# An antibody Fv against a CENP-V/GFA domain-containing protein

The surface covered by this binder was a patch of strands and adjoining loops on a CENP-V/GFA domain-containing protein from Betaproteobacteria. The strands carried several charged side chains, and the loops were rich in proline.

Target sequence: MHQGSCHCGAVRLRLPSTPTVATKCNCSLCRRIGGPWVYFELGTVEFEGHPEHTVAYVQGDRTLSTIHCRTCGCVTHWEPLPPTPGTRHGVNLGNFDPALIASVRVRRFDGAETWTFLDE

Starting Fv, heavy and light variable domains: VH: QVQLVQSGAEVKKPGSSVKVSCKASGYFFSSGAMNWVRQAPGQGLEYLGIIIILYGSENYNEKFKGRVTITADKSTSTAYMELSSLRSEDTAVYYCARLFGFPSDPPGGIQVWGQGTMVTVSS VL: DVVMTQSPLSLPVTLGQPASISCRSSQSLLNDDDEQTLYWFQQRPGQSPRRLIYQASNRDSGVPDRFSGSGSGTDFTLKISRVEAEDVGVYYCMQSTEGLTTFGQGTKLEIK

Here is the predicted structure of the unmutated complex.
């Protein structure tokens, strides 16, 4: 079981499986958030403290929201808009034990310009 | 211990509606999903749809769109399935099911089905 | 819609002999995480269904090791190495891709 949290501990996450690949996007928003994304089917990540202690941020074409802890500001995940069954969401792996982060292959994605993977 | 307990059997007339309840215990109901499946006598399993509890978002088997409504009440940890405009071919056992486990479960998750609710549609 | 096709639909087996059930999907069940989104269920007479195999080949906790799943893409198999009396029932494959679940028709396993 892989458990993560925001820095203050108010928002906690448990992943449904061990991720093997994560995506690091260089777009304006993602570079400020920092952590690579791992993707899961909507409804499979276990949350504590969400939505009660979180805030949604929506921008751009408004197809998703990033979710951050109300208290410490850490971004925990993003959610699609609308949150339809069968869609996926991204979890910010920066909220997990560094050993897990080190074990995952990180693909770099050029979300700022080309919308292609860079390390291929 | 994870449990799903459904409401009791029902006998309905054609054209009416039925609402089956599914009370969950032993896990984080609000973060999960609830599936509904039915089985007509002597027949196979037929999927009806799903609700993601956290968002209140649903998806339905196209065969049942317009007749099925799946809802949940977080305060009572109870999911509901309502099927309207009943016909005799809707006679079946209706199950709620947790088809995929939570991360806090053993690998693969704890899969749980309700005990089933027999709905009989007859004149 | 993803169509799931099982064969055989009826499977009489002598106690102690192997049994094999095939499931084919109309499209690949491999997801973006390289997982096969194919599951096997057993329904004993008069009981709710029970999952045996998740992600094509992994046994659930408490499932005897005589049950095994294999396959990838569109072709999957459930095997029982030595059939026991308690194995009587109907077996279903199930897929869960694109937000909706589809079951195969079921295979009724009976003891000859």
């Amino acid at each position: 079981m892989h458990q993560g949290s925001c820095h203050c501990g108010a928002v906690r996450l448990r992943l449904p499986s061990t991720p093997t690949v994560a995506t690091k996007c260089n777009c304006s928003l993602c570079r400020r958030i920092g952590g690579p994304w791992v993707y899961f089917e909507l409804g499979t990540v276990e949350f504590e403290g969400h939505p009660e202690h979180t805030v949604a941020y929506v921008q751009g074409d408004r197809t998703l929201s990033t979710i951050h802890c109300r208290t410490c500001g850490c971004v925990t995940h993003w959610e699609p808009l609308p949150p339809t069954p069968g869609t996926r969401h991204g979890v910010n792996l920066g909220n997990f034990d560094p050993a897990l982060i080190a074990s995952v292959r990180v693909r770099r994605f050029d979300g700022a310009e080309t919308w292609t993977f860079l390390d291929e | 211990q994870v449990q799903l307990v459904q409401s009791g059997a029902e006998v309905k007339k054609p054209g009416s509606s039925v609402k089956v309840s599914c009370k969950a215990s032993g896990y984080f109901f609000s973060s999960g999903a609830m599936n509904w499946v039915r089985q007509a006598p002597g027949q196979g399993l037929e999927y009806l749809g799903i609700i993601i509890i956290l968002y209140g978002s649903e998806n339905y088997n196209e065969k049942f769109k317009g007749r099925v409504t799946i809802t949940a009440d977080k305060s009572t940890s109870t999911a509901y399935m309502e099927l309207s405009s009943l016909r005799s071919e809707d006679t079946a056992v209706y199950y709620c099911a947790r088809l995929f486990g939570f991360p806090s479960d053993p690998p693969g998750g704890i899969q749980v089905w309700g005990q089933g609710t027999m709905v009989t549609v007859s004149s | 819609d993803v169509v799931m096709t099982q064969s055989p639909l009826s499977l009489p087996v002598t106690l102690g002999q192997p049994a094999s059930i095939s499931c084919r999907s109309s499209q690949s069940l491999l997801n973006d995480d390289d997982e096969q989104t194919l599951y096997w269920f057993q329904q004993r007479p008069g009981q709710s269904p029970r999952r045996l195999i998740y992600q094509a080949s992994n046994r659930d906790s408490g499932v005897p090791d005589r049950f095994s799943g294999s396959g990838s893409g569109t072709d999957f198999t459930l095997k029982i190495s030595r059939v026991e009396a308690e194995d009587v029932g109907v077996y279903y494959c199930m897929q869960s891709t694109e937000g909706l679940t589809t079951f195969g028709q079921g295979t009724k396993l009976e003891i000859k």

Every structure and binding outcome here came from a prediction of the interface, not from a measurement. Binder residues are marked heavy or light and are numbered sequentially along each chain, not by an antibody scheme. Each variant was made from, and compared with, the best design so far, called the working design.

## Heavy CDR1 and other loop positions

The model said that heavy p.Ser31Val, heavy p.Glu58Ile and light p.Gly99His together weakened the interface. Neither the start nor this variant could be placed reliably on the target, so contacts offered no explanation. The start remained the working design.

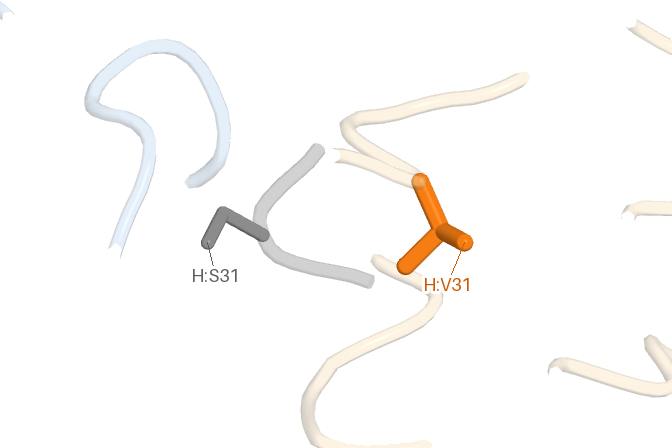
Heavy p.Ser31Val, with the old binder laid onto the new pose and no target residue near enough to draw; close-ups show old side chains gray, new ones orange and target residues blue. Only one of the repeated predictions is pictured each time, with dashes for its possible hydrogen bonds; the description keeps to bonds found in a majority of the models.

For heavy p.Phe28Ile, the predicted binding outlook was strongly positive. The Fv now had a well-defined pose, with heavy Ile28 against target Glu46 and Glu48. Glutamate has a nonpolar stem beneath its charge, and a compact, branched side chain may have fitted those stems better than a ring. This became the working design.

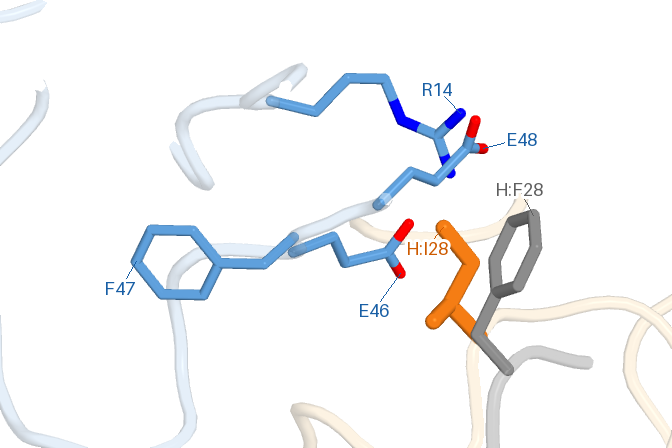
Heavy p.Phe28Ile beside target Arg14, Glu46, Phe47 and Glu48.

## The light-chain loops

With light p.Asp33Tyr, the binder was predicted to hold the target about as firmly. In light CDR1, a salt bridge to target Arg88 gave way to a ring lying against target Tyr39 and Arg88, while heavy Ile52 lost contact with target Gly43. Packing apparently compensated for the charge pair. The swap was not adopted here.

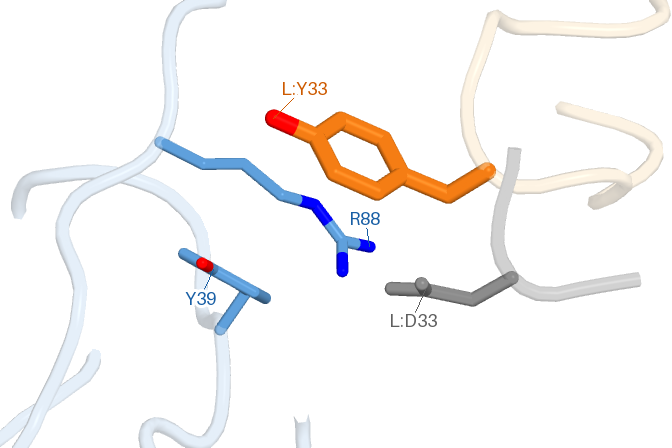
Light p.Asp33Tyr beside target Tyr39 and Arg88.

With light p.Gly99Asn, the modelled binder appeared to bind far less tightly, and the variant was dropped. The glycine in light CDR3 had grazed target Pro85 and Gly86, whereas asparagine found no lasting partner. Heavy CDR3 also shifted: its Pro103 gained target Arg14 and Glu46, and its Phe102 lost target Pro16. Glycine's small size or backbone freedom may have been needed to seat the loops.

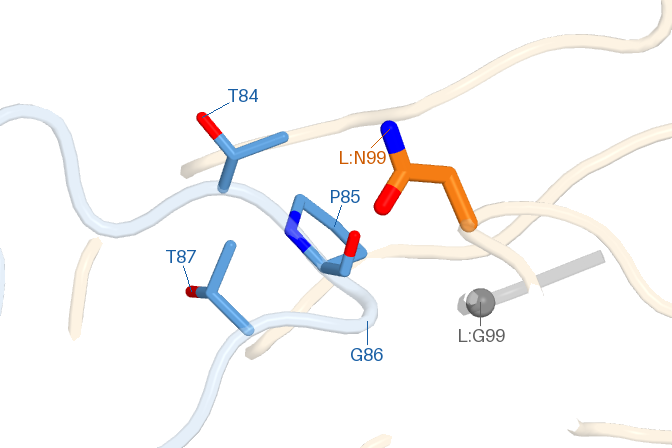
Light p.Gly99Asn beside the target stretch from Thr84 to Thr87.

According to the model, heavy p.Tyr27Val, heavy p.Gly32Ile and light p.Gly99Ala greatly weakened the interface. The original residues had only brushed target Glu46, Gly43 and the Pro85–Gly86 pair, respectively, yet the variant had no dependable pose and was discarded. Replacing the glycines could have crowded or reshaped the loops, although no swap could be blamed alone.

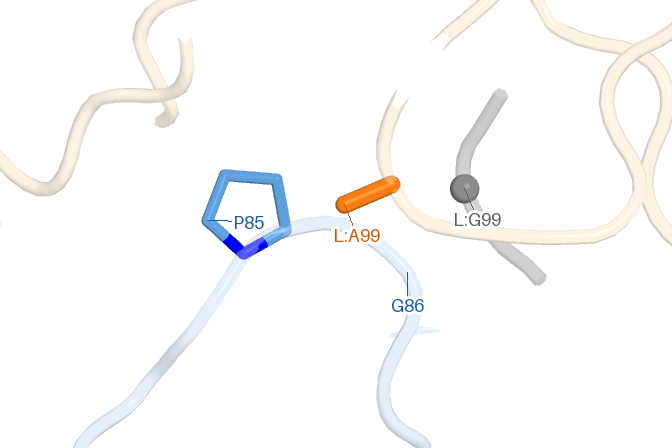
Light p.Gly99Ala beside target Pro85 and Gly86.

## Across the heavy-chain face

The computed binding outlook for heavy p.Tyr27Arg, p.Ala33Asn and p.Asp105Leu was strongly negative. Where contacts had been faint, heavy Arg27 formed a salt bridge with target Glu46, and heavy Asn33 hydrogen-bonded to the backbone of target Gly43. Heavy position 105 merely traded a glancing contact with target His2 for one with Met1. However, the new arginine also lay near target Arg14, so repulsion may have outweighed the gains. The working design stayed unchanged.

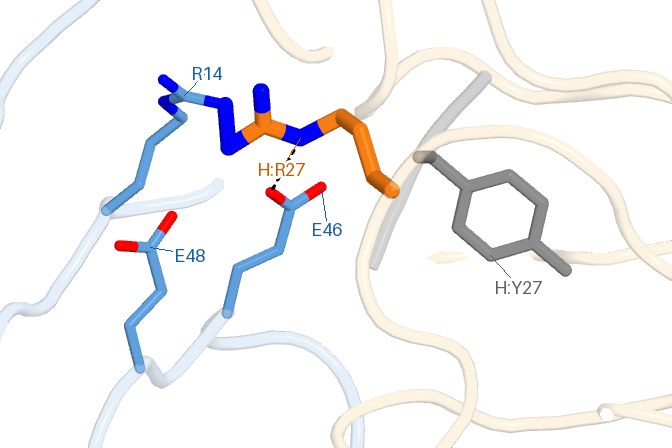
Heavy p.Tyr27Arg beside target Arg14, Glu46 and Glu48.

With heavy p.Ile50Leu, p.Leu54Ile, p.Tyr55Leu and p.Asn59Tyr, the binder was expected to hold the target far less firmly. In the working design, heavy Ile50 and Asn59 rested on target Pro85, and heavy Leu54 on target Pro51. Heavy Tyr55 lay against target Leu42, Glu79 and Pro83 and hydrogen-bonded to that glutamate, which a leucine side chain cannot do. The variant could not be placed with confidence and was set aside. Heavy CDR2 probably needed particular shapes as well as hydrophobicity.

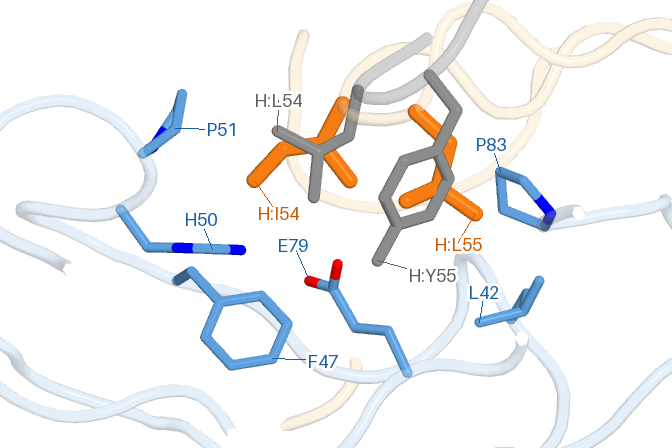
Heavy p.Tyr55Leu and p.Leu54Ile, laid onto the earlier design's pose, beside target Leu42, Phe47, His50, Pro51, Glu79 and Pro83.

With heavy p.Ala33Asn, p.Glu58Thr and p.Pro106Asp plus light p.Asp33Tyr, the binder appeared in the prediction to bind more tightly. Heavy Asn33 turned a faint contact with target Gly43 into hydrogen bonding with its backbone. Heavy Asp106 reached target Arg14, where proline had lacked a steady partner, while heavy position 58 still only skimmed target Pro85. Light Tyr33 again replaced the salt bridge with packing against target Tyr39 and Arg88, and heavy Ile52 again lost target Gly43.

The tyrosine had been neutral alone, and the asparagine had appeared in a losing variant, so credit belonged to the combination. All four swaps entered the working design.

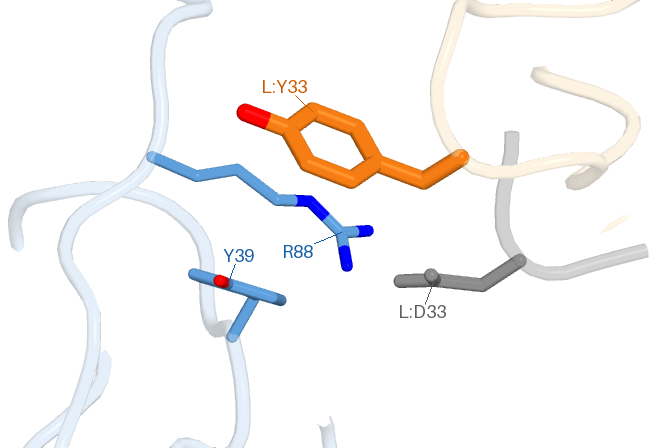
Light p.Asp33Tyr with target Tyr39 and Arg88.

## Heavy CDR3 and its neighbours

The model said that heavy p.Asp106Trp left the interface about as strong as before. Tryptophan leaned on target Arg14 as aspartate had, and heavy Ile52 regained target Gly43. An aromatic face and an acid can both suit arginine, which may explain the tie. Aspartate was retained.

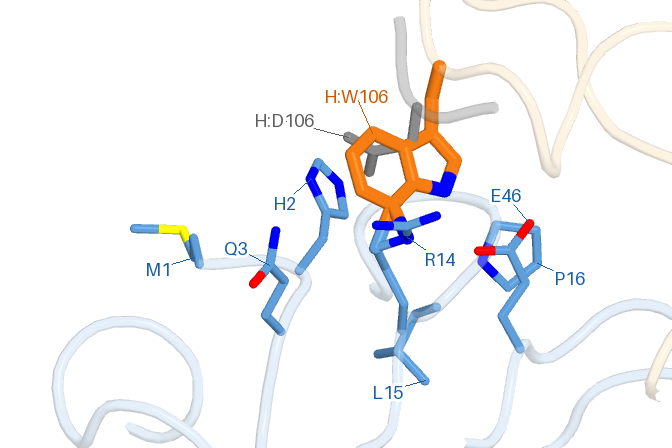
Heavy p.Asp106Trp among target residues including His2, Arg14, Pro16 and Glu46.

For heavy p.Ile52Met, p.Thr58Phe and p.Ser104Ile, the modelled binding outlook was sharply negative. Heavy Met52 kept the contacts with target Leu42 and Pro85 and added Thr84. Heavy Phe58 lost the slight touch on target Pro85, and heavy Ile104 settled on target Ser17, where serine had brushed Pro16.

Elsewhere, a hydrogen bond from heavy Asn33 moved from the backbone of target Gly43 to that of Leu42. Heavy Ser31 lost its packing with target Phe47, as did heavy Phe102 with target Pro16. The added bulk may have nudged the loops out of register, and the variant was rejected.

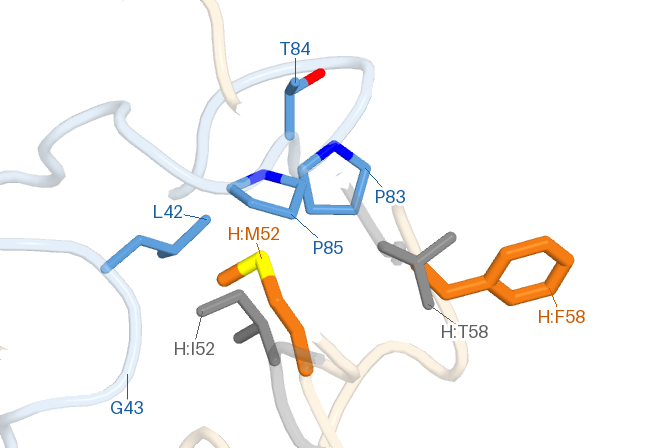
Heavy p.Ile52Met and p.Thr58Phe beside target Leu42, Gly43, Pro83, Thr84 and Pro85.

With heavy p.Asp106Gly, the binder was computed to hold the target about as firmly. Contact with target Arg14 became marginal, heavy Ile52 regained target Gly43, and heavy Phe102 lost target Pro16. Since glycine, aspartate and tryptophan ranked alike, this side chain probably contributed little. Aspartate again stayed.

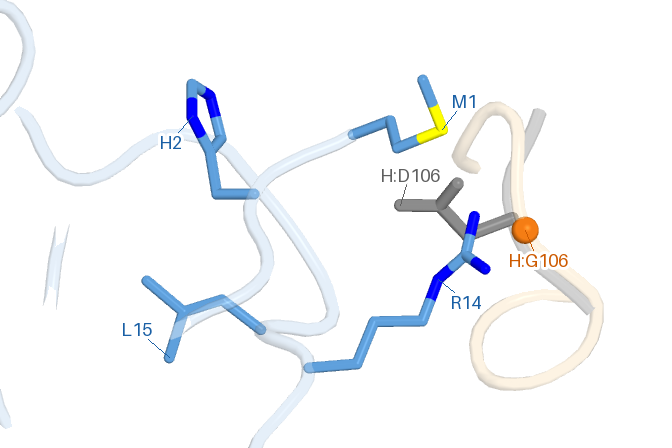
Heavy p.Asp106Gly beside target Met1, His2, Arg14 and Leu15.

With heavy p.Thr58Phe, heavy p.Phe102Thr and light p.Thr101Arg, the modelled binder appeared to bind more tightly. Light Arg101 formed a salt bridge with target Glu41, where threonine had made no consistent contact. Heavy Phe102 had covered target Pro16, Ser17 and Phe40, and its replacement only grazed the first two. Meanwhile heavy Phe100 gained target Pro16 and Thr44, heavy Ile52 regained target Gly43, and heavy position 58 remained marginal at target Pro85.

The new charge pair and the repacking of heavy CDR3 were both plausible causes, but neither was isolated. All three swaps were carried forward.

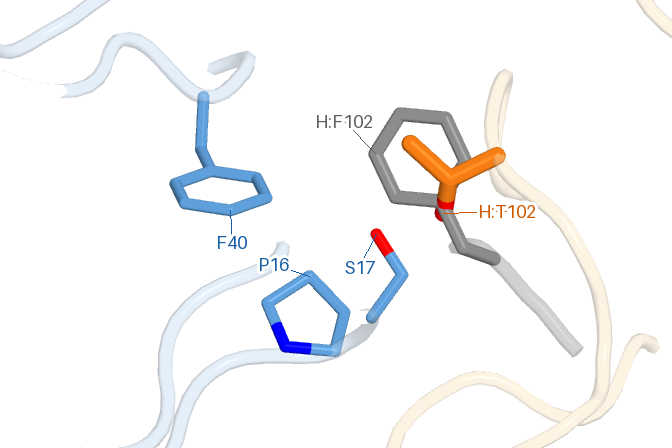
Heavy p.Phe102Thr beside target Pro16, Ser17 and Phe40.

## The target stretch from Glu46 to Pro51

In the model, heavy p.Leu54Phe weakened the interface. The ring met target His50 and Pro51 just as leucine had, and heavy Ser104 gained a hydrogen bond to the backbone of target Pro16. However, heavy Ser31 lost its hydrogen bond to the backbone of target Val45 and its packing with Phe47, and heavy Ile52 lost target Gly43. The larger residue seemingly displaced its neighbours, so leucine stayed.

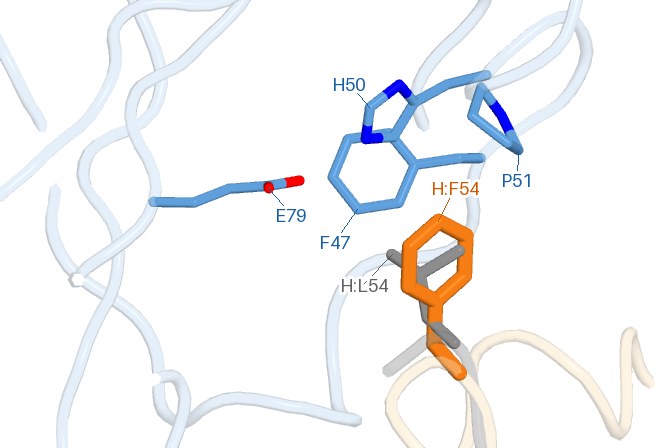
Heavy p.Leu54Phe beside target Phe47, His50, Pro51 and Glu79.

The predicted binding outlook for heavy p.Leu54Asn, p.Arg98Tyr and p.Phe100Tyr with light p.Tyr33Met was strongly negative. Heavy Asn54 scarcely reached target His50 and Pro51. Heavy Tyr98 gave up the salt bridge to target Glu46 for a faint touch on Gly43, and light Met33 kept target Tyr39 but lost Arg88. Heavy Tyr100 preserved the contacts with target Pro16 and Thr44, while heavy Ser31 lost its bond to target Val45. Several losses probably added up, and none of the swaps was kept.

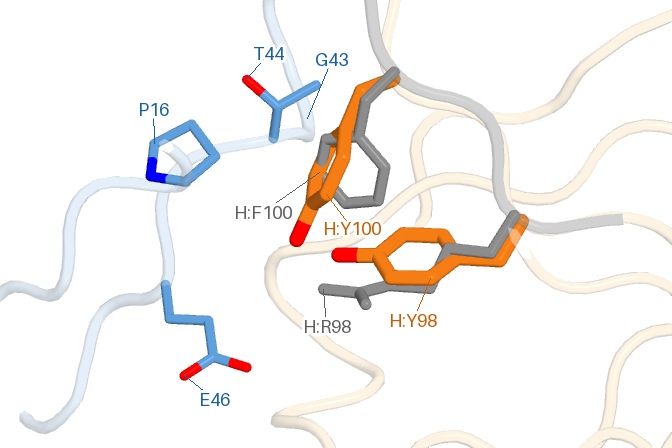
Heavy p.Phe100Tyr and p.Arg98Tyr beside target Pro16, Gly43, Thr44 and Glu46.

With heavy p.Tyr27Phe, the binder was predicted to hold the target less firmly. Both rings only skimmed target Glu46, so the contacts did not explain why the hydroxyl mattered. Tyrosine was retained.

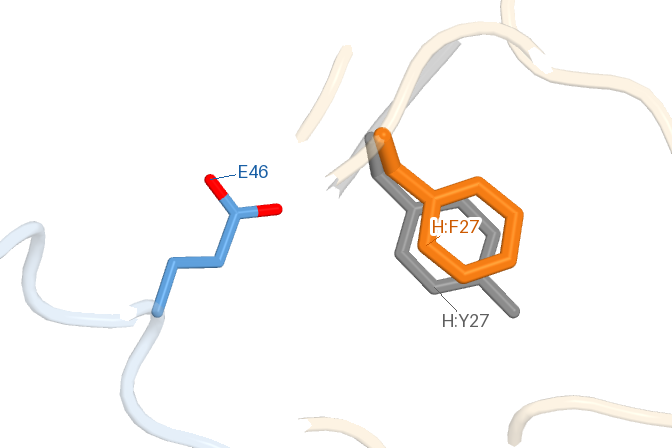
Heavy p.Tyr27Phe beside target Glu46.

With heavy p.Leu54Asp, the binder appeared in the model to bind far less tightly, and no reliable pose remained. Leucine had rested against target His50 and Pro51. A short, charged side chain would cover them poorly and be costly to remove from water, a likely reason for the drop. Leucine stayed.

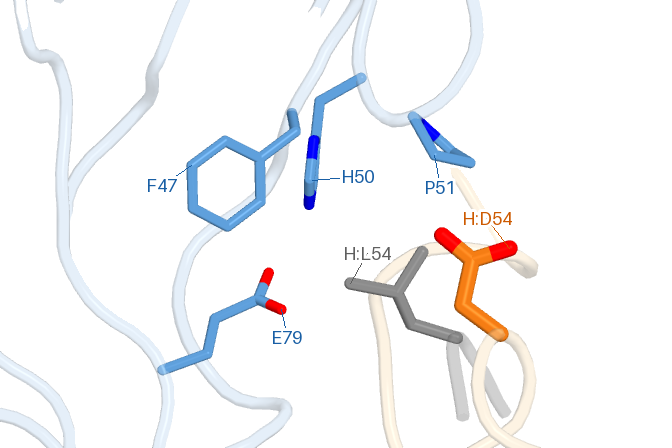
Heavy p.Leu54Asp with target Phe47, His50, Pro51 and Glu79.

The model said that heavy p.Ile28Phe, p.Phe58Thr and p.Gly108Asp weakened the interface. Heavy Phe28 still lay on target Glu46 and Glu48 but lacked the backbone hydrogen bond that isoleucine made to Glu46 in the working design. Heavy Asp108 turned a faint contact with target Arg14 into a salt bridge, and heavy position 58 stayed peripheral. Heavy Asp106 gained target Met1, while heavy Asn33 lost a hydrogen bond to target Gly43. The result agreed with the earlier preference for heavy Ile28 without isolating it, and the variant was dropped.

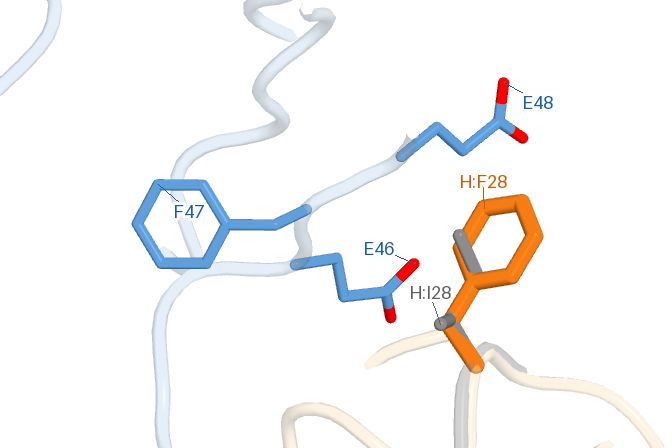
Heavy p.Ile28Phe beside target Glu46, Phe47 and Glu48.

## The whole interface

The best design overall combined heavy p.Phe28Ile, p.Ala33Asn, p.Glu58Phe, p.Phe102Thr and p.Pro106Asp with light p.Asp33Tyr and p.Thr101Arg. Its interface was confidently modelled, and its predicted binding ranked far above that of the start.

Final Fv: VH: QVQLVQSGAEVKKPGSSVKVSCKASGYIFSSGNMNWVRQAPGQGLEYLGIIIILYGSFNYNEKFKGRVTITADKSTSTAYMELSSLRSEDTAVYYCARLFGTPSDDPGGIQVWGQGTMVTVSS VL: DVVMTQSPLSLPVTLGQPASISCRSSQSLLNDYDEQTLYWFQQRPGQSPRRLIYQASNRDSGVPDRFSGSGSGTDFTLKISRVEAEDVGVYYCMQSTEGLRTFGQGTKLEIK

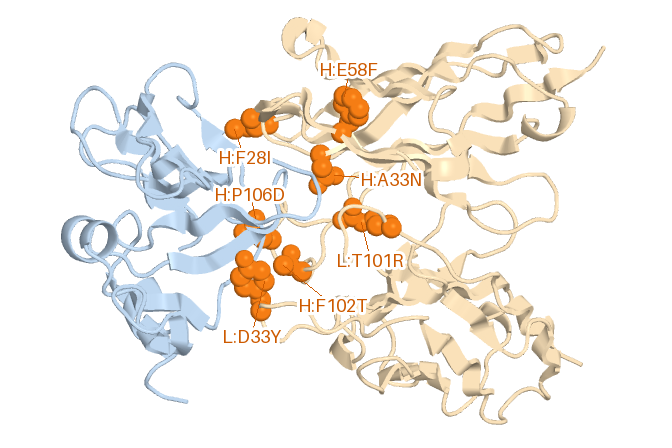
The final complex, with the target pale blue, the binder pale orange and side chains that differ from the start as orange spheres.

The predictions favored a binder that followed the target from Gly43 to Glu48 with compact side chains: branched heavy Ile28 for packing, and polar heavy Ser31 and Asn33 for hydrogen bonds to the target backbone. Over the target's proline-bearing loops, they favored aliphatic heavy Ile50, Ile52 and Leu54, with heavy Tyr55 also bonding to target Glu79. Aromatic heavy Phe100 covered target Pro16 and Thr44. Complementary charges completed the site, pairing heavy Arg98 with target Glu46, light Arg101 with target Glu41, and light Glu35 with target Arg88.

Single swaps gave the clearest support for heavy Tyr27, Ile28 and Leu54 and light Gly99; the other preferences rested on contacts or grouped swaps. Light position 33 accepted an acid or a tyrosine. Heavy position 106 was also tolerant, even though its aspartate finally paired with target Arg14 and His2.

The predictions disfavored phenylalanine at heavy position 28, a ring or an acid at heavy position 54, and every tested replacement of heavy Tyr27 or light Gly99. They thus favored care even with residues that hardly met the target, and judging each new contact alongside what it displaced.